Tuning a nanobody against a bacterial ABM domain-containing protein

The target is a bacterial ABM domain-containing protein: MSSPVIVIAQLEAKPEFAPQFRAALDPLIAATLQEAGCLRYQLHQDLDNPHGWMLYEVWESDAALTAHQGQPHFTKFVTTAEPWFAGSTIRRYQPLDA

The starting binder is a nanobody: QVQLVESGGGLVQAGGSLRLSCAASGRTFGISVMGWFRRAPGKEREFVATIIWDGGRTFYTDSVKGRFTISRDHAKNTVSLQMNSLRPEDTAVYYCAALEQSSGTTDPSRLFYWGQGTRVTVSA

Predicted starting complex, target first:
């Protein structure tokens, strides 16, 4: 049985690499939105940190999220951006019905 | 902790074949993706192939599609890369990689465990 998975990815770049980091997010987002299992993938600017962003993600299942992590566009982003990170927090959530 | 040990590298003539193997040990329960990356002299490390541990779905970089096959053996906790029709451009150090699925805080710069690499040389 599969259920949607929500991901909140809070990302921060080192100040000196923030322009490169922000630019690298564009091809990641464009390719991720073409994945069949990606229901939402939206970038947000941190209003209190100009070098911080948040990705709000909705995946149709845990398997869809795991497949994303095997994709070339994901692995290229992570390996290219590795030296630019100041930090990150990535959490996964299960939708709840009221 | 996960340890990855590659084997199977070597020297081969263009058009030949080579099979790389990577054994995972330690706390392997949470591994969700395994794969291969390579670094050619003077170039950045690049994606070659990945396999999703459950279900076995595979992904390849365009330049190796149809020539390379990634596979897994659950019983041995190994991933293999069968490399056929090798070209001089395939010359690189090949690294095994594993991604552990986790909940809570994760540093994207440290998502993958890496092996030490195995050298593949393809002569003209």
């Amino acid at each position: 049985m599969s259920s949607p998975v929500i991901v909140i990815a809070q990302l921060e770049a080192k100040p000196e690499f923030a322009p490169q980091f922000r630019a690298a997010l564009d091809p990641l987002i464009a390719a991720t939105l073409q994945e069949a299992g990606c229901l939402r993938y939206q970038l947000h600017q941190d209003l209190d940190n100009p070098h911080g962003w948040m990705l709000y993600e909705v995946w149709e299942s845990d398997a869809a999220l795991t497949a994303h992590q095997g994709q070339p566009h994901f692995t290229k982003f992570v390996t290219t951006a590795e030296p630019w990170f100041a930090g990150s927090t990535i959490r996964r959530y299960q939708p709840l019905d009221a | 902790q996960v340890q990855l040990v590659e084997s199977g590298g070597g020297l081969v003539q263009a058009g030949g074949s080579l099979r790389l193997s990577c054994a995972a040990s330690g706390r392997t329960f949470g591994i969700s993706v395994m794969g291969w990356f390579r670094r050619a002299p003077g170039k950045e490390r690049e994606f070659v192939a990945t396999i999703i541990w459950d279900g076995g779905r595979t992904f390849y970089t365009d330049s190796v599609k149809g020539r390379f096959t990634i596979s897994r053996d659950h019983a041995k906790n190994t991933v293999s890369l069968q490399m056929n029709s090798l070209r001089p451009e395939d010359t690189a150090v090949y690294y095994c990689a594993a991604l552990e699925q986790s909940s809570g805080t994760t540093d994207p710069s440290r998502l993958f465990y890496w092996g030490q690499g195995t050298r593949v040389t393809v002569s003209a």

The site combines a largely helical stretch of the target, from Leu65 to Glu82, with Phe85 in a loop and a strand from Ser88 to Arg92. The nanobody's framework and first two binding loops, CDR1 and CDR2, meet the helical stretch, while CDR3 also reaches the strand. Numbering is sequential along each chain and follows no antibody scheme.

All structures and binding outcomes here are computed predictions, with no assay behind them. Each variant is compared with the parent sequence, the best design up to that point.

1. What happens when Phe59Thr in CDR2 is paired with Pro108Val in CDR3? Phe59 rests against target Ala67, Gly70 and Gln71, and Pro108 against target Phe85 and Ser88. Predicted binding is about the same, so the parent sequence stays. Thr59 meets target Pro72 instead, while Val108 keeps the proline's partners and adds target Ile90 and a backbone hydrogen bond to Ser88. Binder Ile52 and Leu111 lose target Ala67 and Val78, respectively, so gains and losses may cancel.

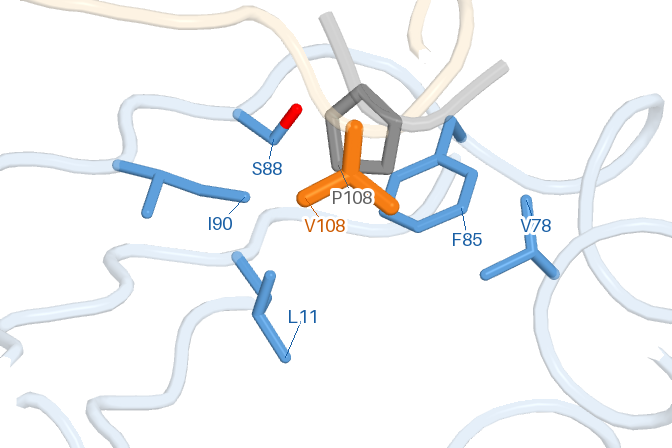
Pro108Val is shown with the old side chain gray, the new one orange, and target residues including Phe85, Ser88 and Ile90 blue. Only one of the repeated predictions is pictured each time, with dashes for its possible hydrogen bonds; the description keeps to bonds found in a majority of the models.

2. How does Pro108Ser fare alone, removing the ring that lies against target Phe85 and Ser88? Predicted affinity hardly moves, and the mutation is not kept. Ser108 only grazes target Ser88, while binder Phe59 gains target Pro72 and binder Thr50 loses its packing against target Gly70. The proline's contacts seem to contribute little.

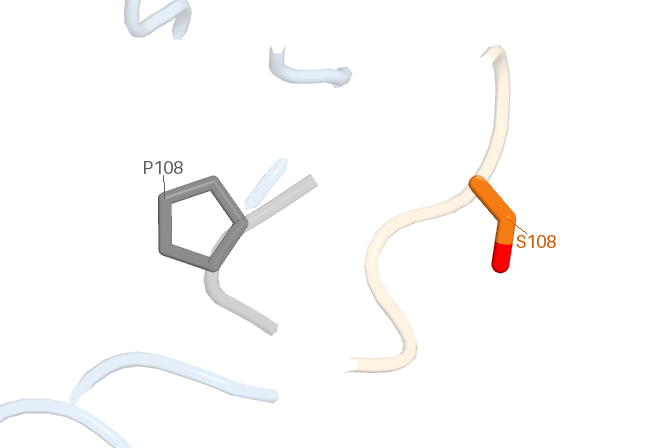
Pro108Ser is shown with the earlier binder superimposed on the new pose.

3. What do Gly104Tyr and Leu111Ala do together in CDR3? Gly104 brushes target Ile90 and Arg91, and Leu111 leans on target Val78. Predicted binding is far weaker, and both are discarded. The variant cannot be placed reliably on the target. A bulky ring may disturb the loop, or alanine may give up useful hydrophobic contact, but the two effects cannot be separated.

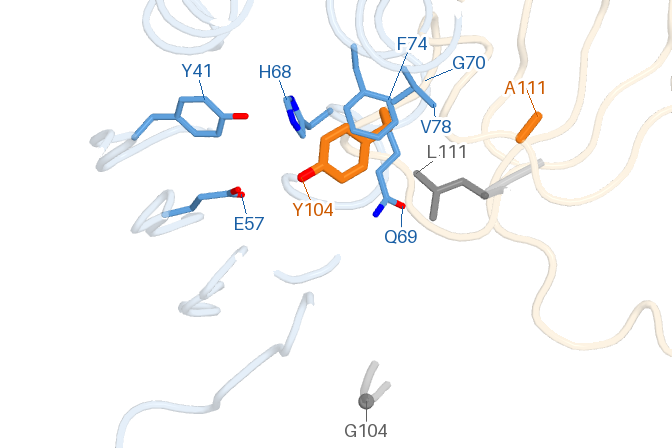
Gly104Tyr and Leu111Ala are overlaid on the earlier pose, with target residues including Gln69, Phe74 and Val78.

4. Does a negative charge matter at CDR3 position 103, where Ser103Asp replaces a serine that just reaches target Arg92? The modelled interaction is essentially unchanged, and serine stays. Asp103 only skims target Ile90, Arg91 and Arg92, and binder Gln101 loses its contact with Arg92. Placing an acid near arginines does not guarantee a salt bridge.

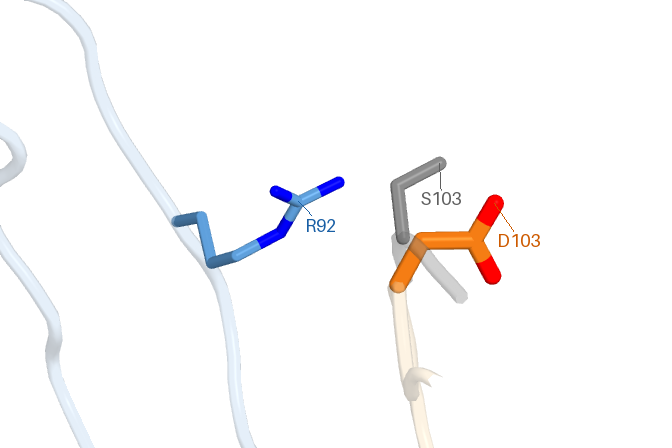
Ser103Asp is shown beside target Arg92.

5. What follows from Ile52Thr in CDR2, where isoleucine sits against target Thr66 and Ala67? Predicted affinity is higher, and this variant becomes the parent sequence. Thr52 keeps the Thr66 contact, and binder Arg57 takes over at Ala67. A smaller, more polar side chain that is still branched may suit this part of the helix.

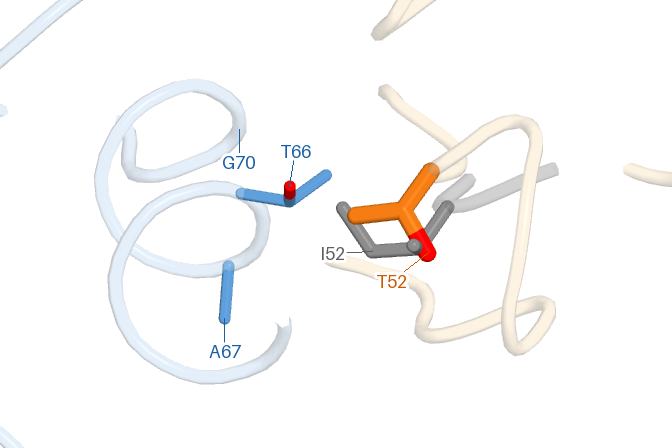
Ile52Thr is shown with target Thr66, Ala67 and Gly70.

6. And if Thr52Ser takes a methyl group from the threonine now touching target Thr66? This is expected to reduce affinity, so threonine remains. No dependable model of the complex emerges. Since threonine outperforms both isoleucine and serine, the position probably prefers an intermediate size, with enough carbon to pack.

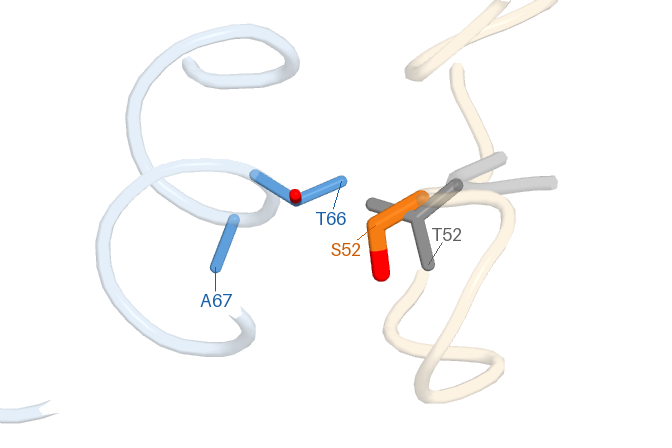
Thr52Ser is shown with target Thr66 and Ala67.

7. How does CDR3 respond to two amides, Gly104Gln and Pro108Asn? Gly104 lies loosely along target Ser88 to Arg91, and Pro108 now meets target Phe85 and Gly87. Predicted binding stays level, and neither is carried forward. Gln104 settles against target Thr89, Asn108 retains Phe85, and binder Phe37 gains target Thr79, with no evident net benefit.

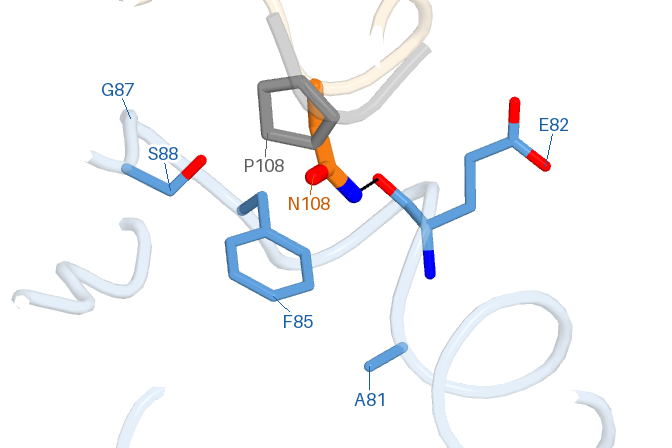
Pro108Asn is shown with target residues including Phe85, Gly87 and Ser88.

8. What comes of Thr50Leu, at a CDR2 threonine that hydrogen-bonds to the backbone of target Gly70? The modelled interaction gets much weaker, and the parent sequence stands. The variant has no trustworthy bound arrangement. Leucine lacks the hydroxyl for that bond and is probably too large for such a close approach to the target's main chain.

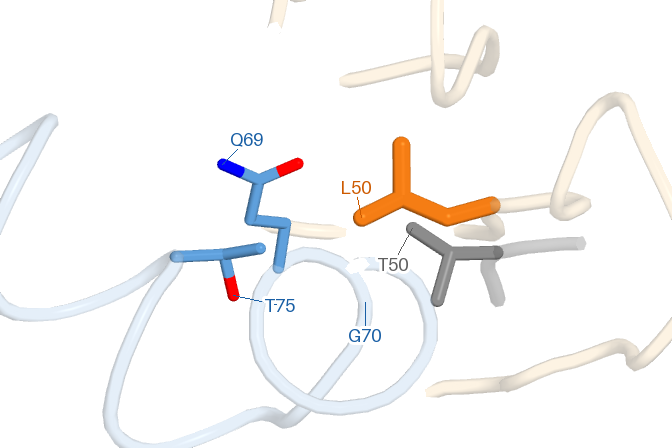
Thr50Leu is shown with target Gln69, Gly70 and Thr75.

9. What does Gly104Leu do alone, where the CDR3 glycine lightly skirts target Ser88 to Arg91? Predicted affinity is lower, so glycine is retained. Leu104 makes only glancing contact with target Thr89 and Ile90, although binder Phe37 gains target Thr79. The leucine may constrain the loop while burying little of itself. Glutamine was tolerated alongside Pro108Asn, so the trouble may lie specifically with hydrophobic bulk.

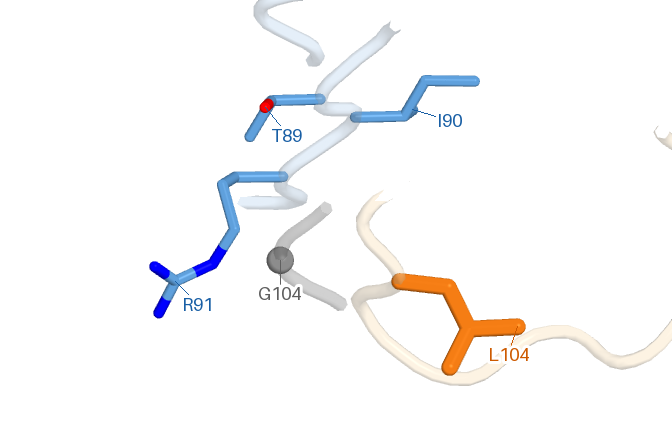
Gly104Leu is shown with target Thr89, Ile90 and Arg91.

10. How about Pro108Leu, at the CDR3 proline resting on target Phe85 and Gly87? Predicted binding is stronger, and Leu108 joins Thr52 in the parent sequence. The leucine nestles against target Phe85, Ser88 and Ile90, with a backbone hydrogen bond to Ser88. Binder Thr105 gains target Thr89, while binder Leu111 leaves target Val78. Leucine probably fills this hydrophobic patch better than proline, serine or asparagine. Valine made similar contacts without a gain, but it is shorter and came with Phe59Thr.

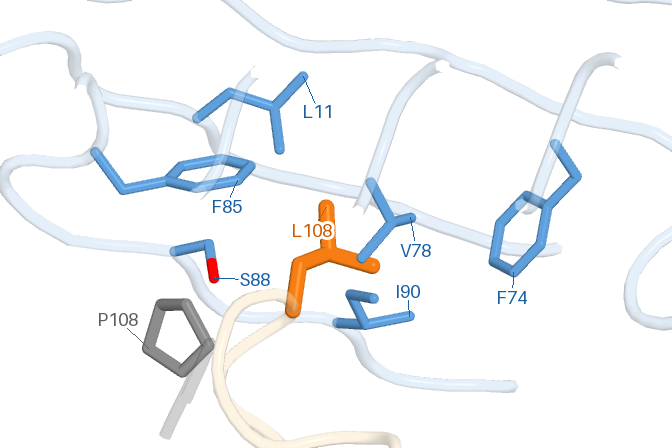
Pro108Leu is shown near target Phe85, Ser88 and Ile90, with the earlier binder superimposed on the new pose.

11. Where do Gln101Arg and Ser109Phe lead, given that these CDR3 residues touch target Arg92 and Phe85, respectively? Predicted affinity is much as before, and neither is adopted. Phe109 covers target Glu82 and Phe85, but Arg101 brings a positive charge close to target Arg92. Binder Phe112 gains target Phe74, and binder Ser32 loses its hydrogen bond to target Gln69. Extra packing and repulsion may offset each other.

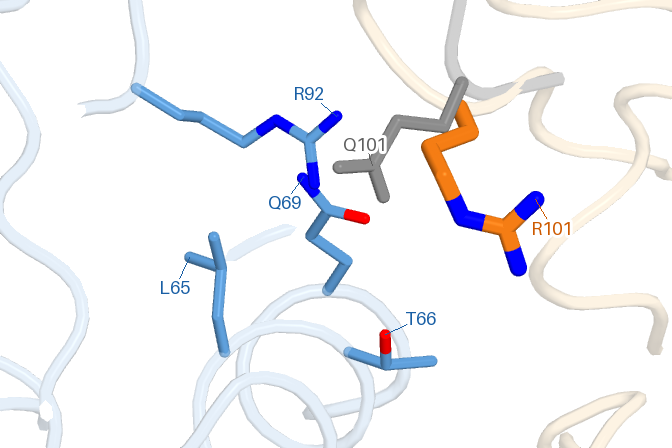
Gln101Arg is shown with target Leu65, Thr66, Gln69 and Arg92.

12. What is the effect of Val33Leu in CDR1 with Thr105Ser in CDR3? Val33 contacts target Gln69 and Gly70, while Thr105 touches target Thr89 and hydrogen-bonds to Arg91. The pair is expected to reduce affinity and is dropped. Leu33 keeps only Gly70, and Ser105 meets Arg91 without the hydrogen bond. Binder Ser102 gains a backbone hydrogen bond to target Arg92, but binder Ser32 loses its bond to Gln69 and binder Thr50 its packing against Gly70. Either mutation could be responsible.

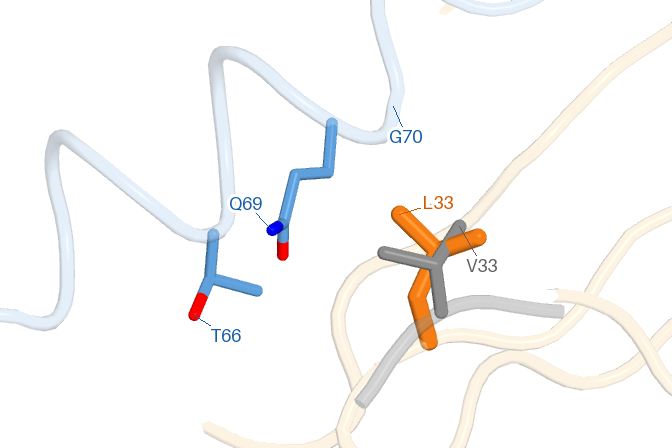
Val33Leu is shown with target Thr66, Gln69 and Gly70.

13. Does Thr105Gln make a difference, replacing that same threonine beside target Thr89 and Arg91? The modelled interaction holds steady, and the parent sequence is unchanged. Gln105 still lies against Thr89 but gives up the hydrogen bond to Arg91, which suggests that this bond is dispensable.

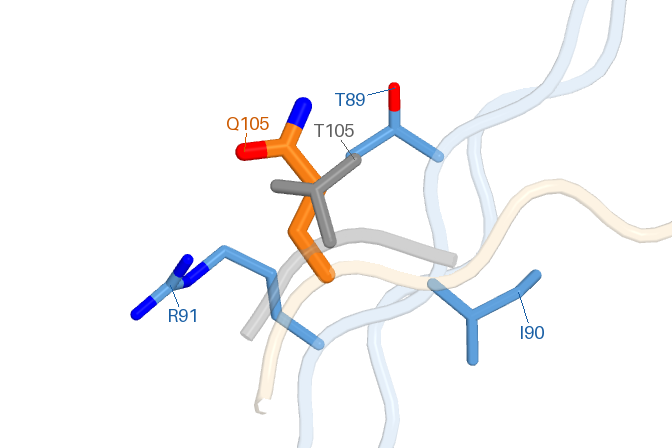
Thr105Gln is shown with target Thr89, Ile90 and Arg91.

14. What if Asp107Tyr replaces the CDR3 aspartate that hydrogen-bonds to target Ser88? Predicted binding is weaker, so aspartate stays. Tyr107 hydrogen-bonds to target Glu12 and lies across Gly87 and Ser88, and binder Leu111 regains target Val78. However, binder Thr50, Thr105 and Leu108 lose their packing against target Gly70, Thr89 and Phe85, respectively. The ring seems to win its contacts by unsettling more useful ones.

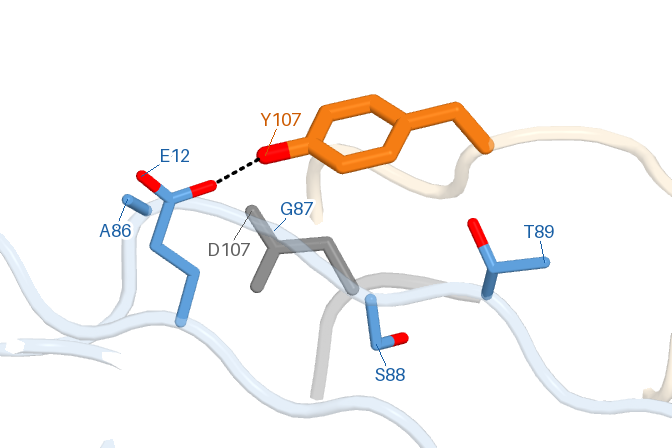
Asp107Tyr is shown near target Glu12, Gly87 and Ser88, with the earlier binder superimposed on the new pose.

15. How does Phe59Leu play out, exchanging the CDR2 ring that spans target Ala67, Gly70 and Gln71? Predicted affinity is much lower, and phenylalanine is kept. The variant's placement is too uncertain to read contacts from. A flat ring may cover this surface better than branched leucine. Threonine was tolerated here alongside Pro108Val, though, so either valine compensated or the ring is not strictly required.

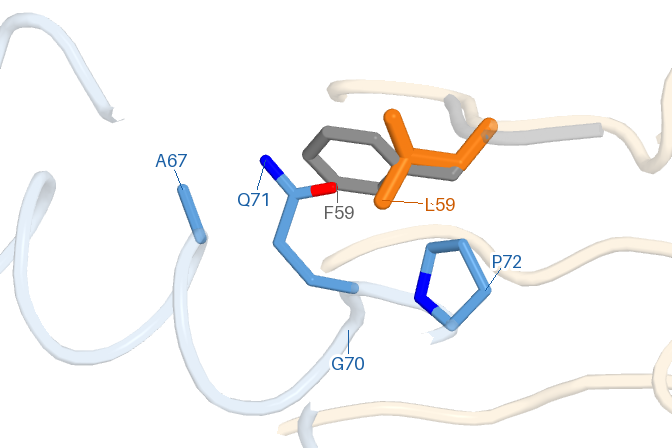
Phe59Leu is overlaid on the earlier pose, with target Ala67, Gly70, Gln71 and Pro72.

16. What results from Ser32Gly in CDR1 with Leu99Ile in CDR3? Ser32 hydrogen-bonds to target Gln69, and Leu99 presses against target Gln69 and Phe74. Together they are expected to enhance affinity, and both enter the parent sequence. Gly32 only brushes target Thr66, and Ile99 scarcely reaches target Gln69 and Thr75. However, binder Ser102 gains a hydrogen bond to Gln69 and a backbone hydrogen bond to target Arg92. The benefit may come from CDR3 resettling, and neither mutation can be credited alone.

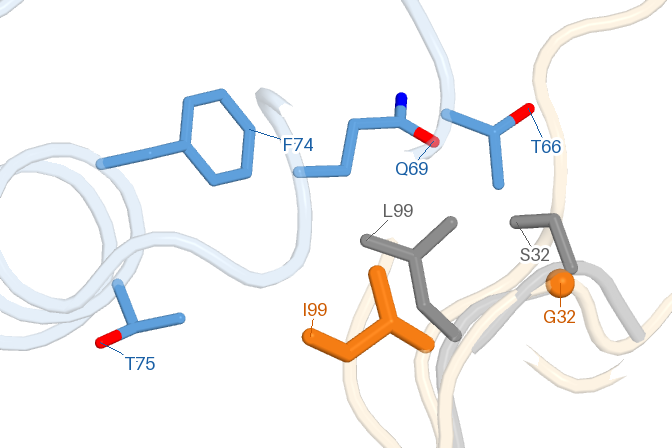
Leu99Ile and Ser32Gly are shown with target Thr66, Gln69, Phe74 and Thr75.

17. What happens with Thr52Ile in CDR2 and Leu108Ser in CDR3? Thr52 touches target Thr66, while Leu108 sits among target Phe74, Phe85 and Ile90 and makes a backbone hydrogen bond to Ser88. The modelled interaction gets far weaker, and neither is kept. Ile52 adds target Ala67, but Ser108 retains only a faint touch on Ser88. Binder Phe37 gains target Thr79, while binder Thr50, Phe59 and Ser102 lose contacts with target Gly70, Ala67 and Gln69, respectively. Both mutations undo earlier gains, so both probably contribute.

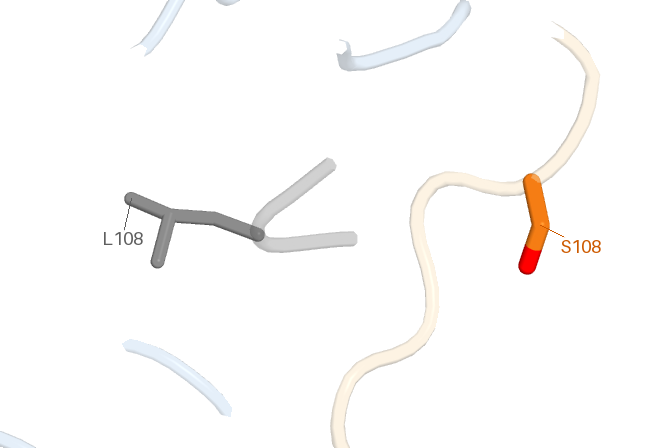
Leu108Ser is shown with the earlier binder superimposed on the new pose.

18. How does Ser102Ile fare, when this CDR3 serine hydrogen-bonds to target Gln69 and holds target Arg92 through packing and a backbone hydrogen bond? Predicted binding is stronger, and the mutation is adopted. Ile102 fits against target Leu65, Gln69, Ile90 and Arg92, with backbone hydrogen bonds to Gln69 and Arg92. Binder Glu100 adds a backbone hydrogen bond to Gln69, and binder Phe47 reaches target Thr75. Isoleucine probably fills a hydrophobic space between helix and strand while backbone bonds satisfy the polar groups.

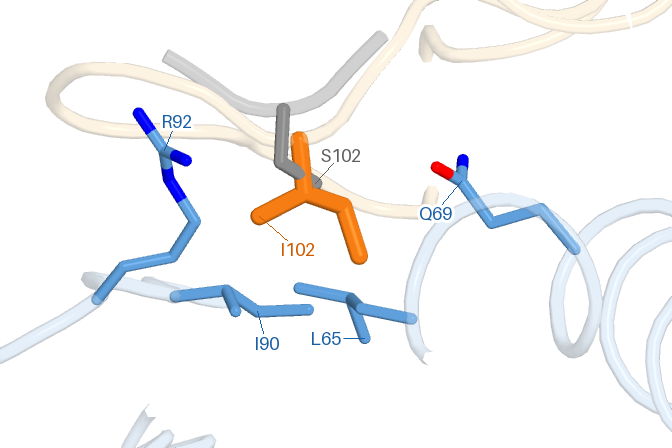
Ser102Ile is shown with target Leu65, Gln69, Ile90 and Arg92.

The best design overall carries Ser32Gly, Ile52Thr, Leu99Ile, Ser102Ile and Pro108Leu. Its predicted binding is far stronger than that of the starting nanobody, and its interface is modelled with confidence.

Its sequence is: QVQLVESGGGLVQAGGSLRLSCAASGRTFGIGVMGWFRRAPGKEREFVATITWDGGRTFYTDSVKGRFTISRDHAKNTVSLQMNSLRPEDTAVYYCAAIEQISGTTDLSRLFYWGQGTRVTVSA

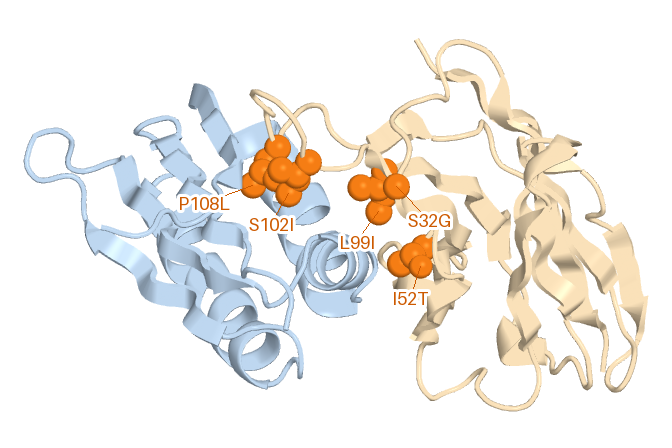
The whole final complex is shown with the target pale blue, the binder pale orange and the side chains that differ from the start as orange spheres.

Against this target, the predictions favor hydrophobic anchors in CDR3: Ile102 between target Leu65 and Ile90, and Leu108 against target Phe74, Phe85 and Ile90. Hydrogen bonds surround them, including those from binder Asp107 to target Ser88 and between the backbones of binder Thr106 and target Ile90. Along the helical stretch, the predictions favor binder Thr50 for its hydroxyl at target Gly70, a compact Thr52 at target Thr66, and the Phe59 ring over target Ala67, Gly70 and Gln71. Binder Gly32 and Ile99 are favored as a pair. Binder Phe37, Phe47, Phe112 and Trp114 supply aromatic contacts between target Pro72 and Thr79, though no variant tests them.

The predictions argue against leucine at binder positions 50, 59 and 104, serine at 52 and tyrosine at 107. They also disfavor Gly104Tyr with Leu111Ala, Val33Leu with Thr105Ser, and Thr52Ile with Leu108Ser, and they show no gain from variants that add charge near target Arg92. Added bulk is predicted to pay where it meets hydrophobic target residues and leaves the neighboring contacts largely intact.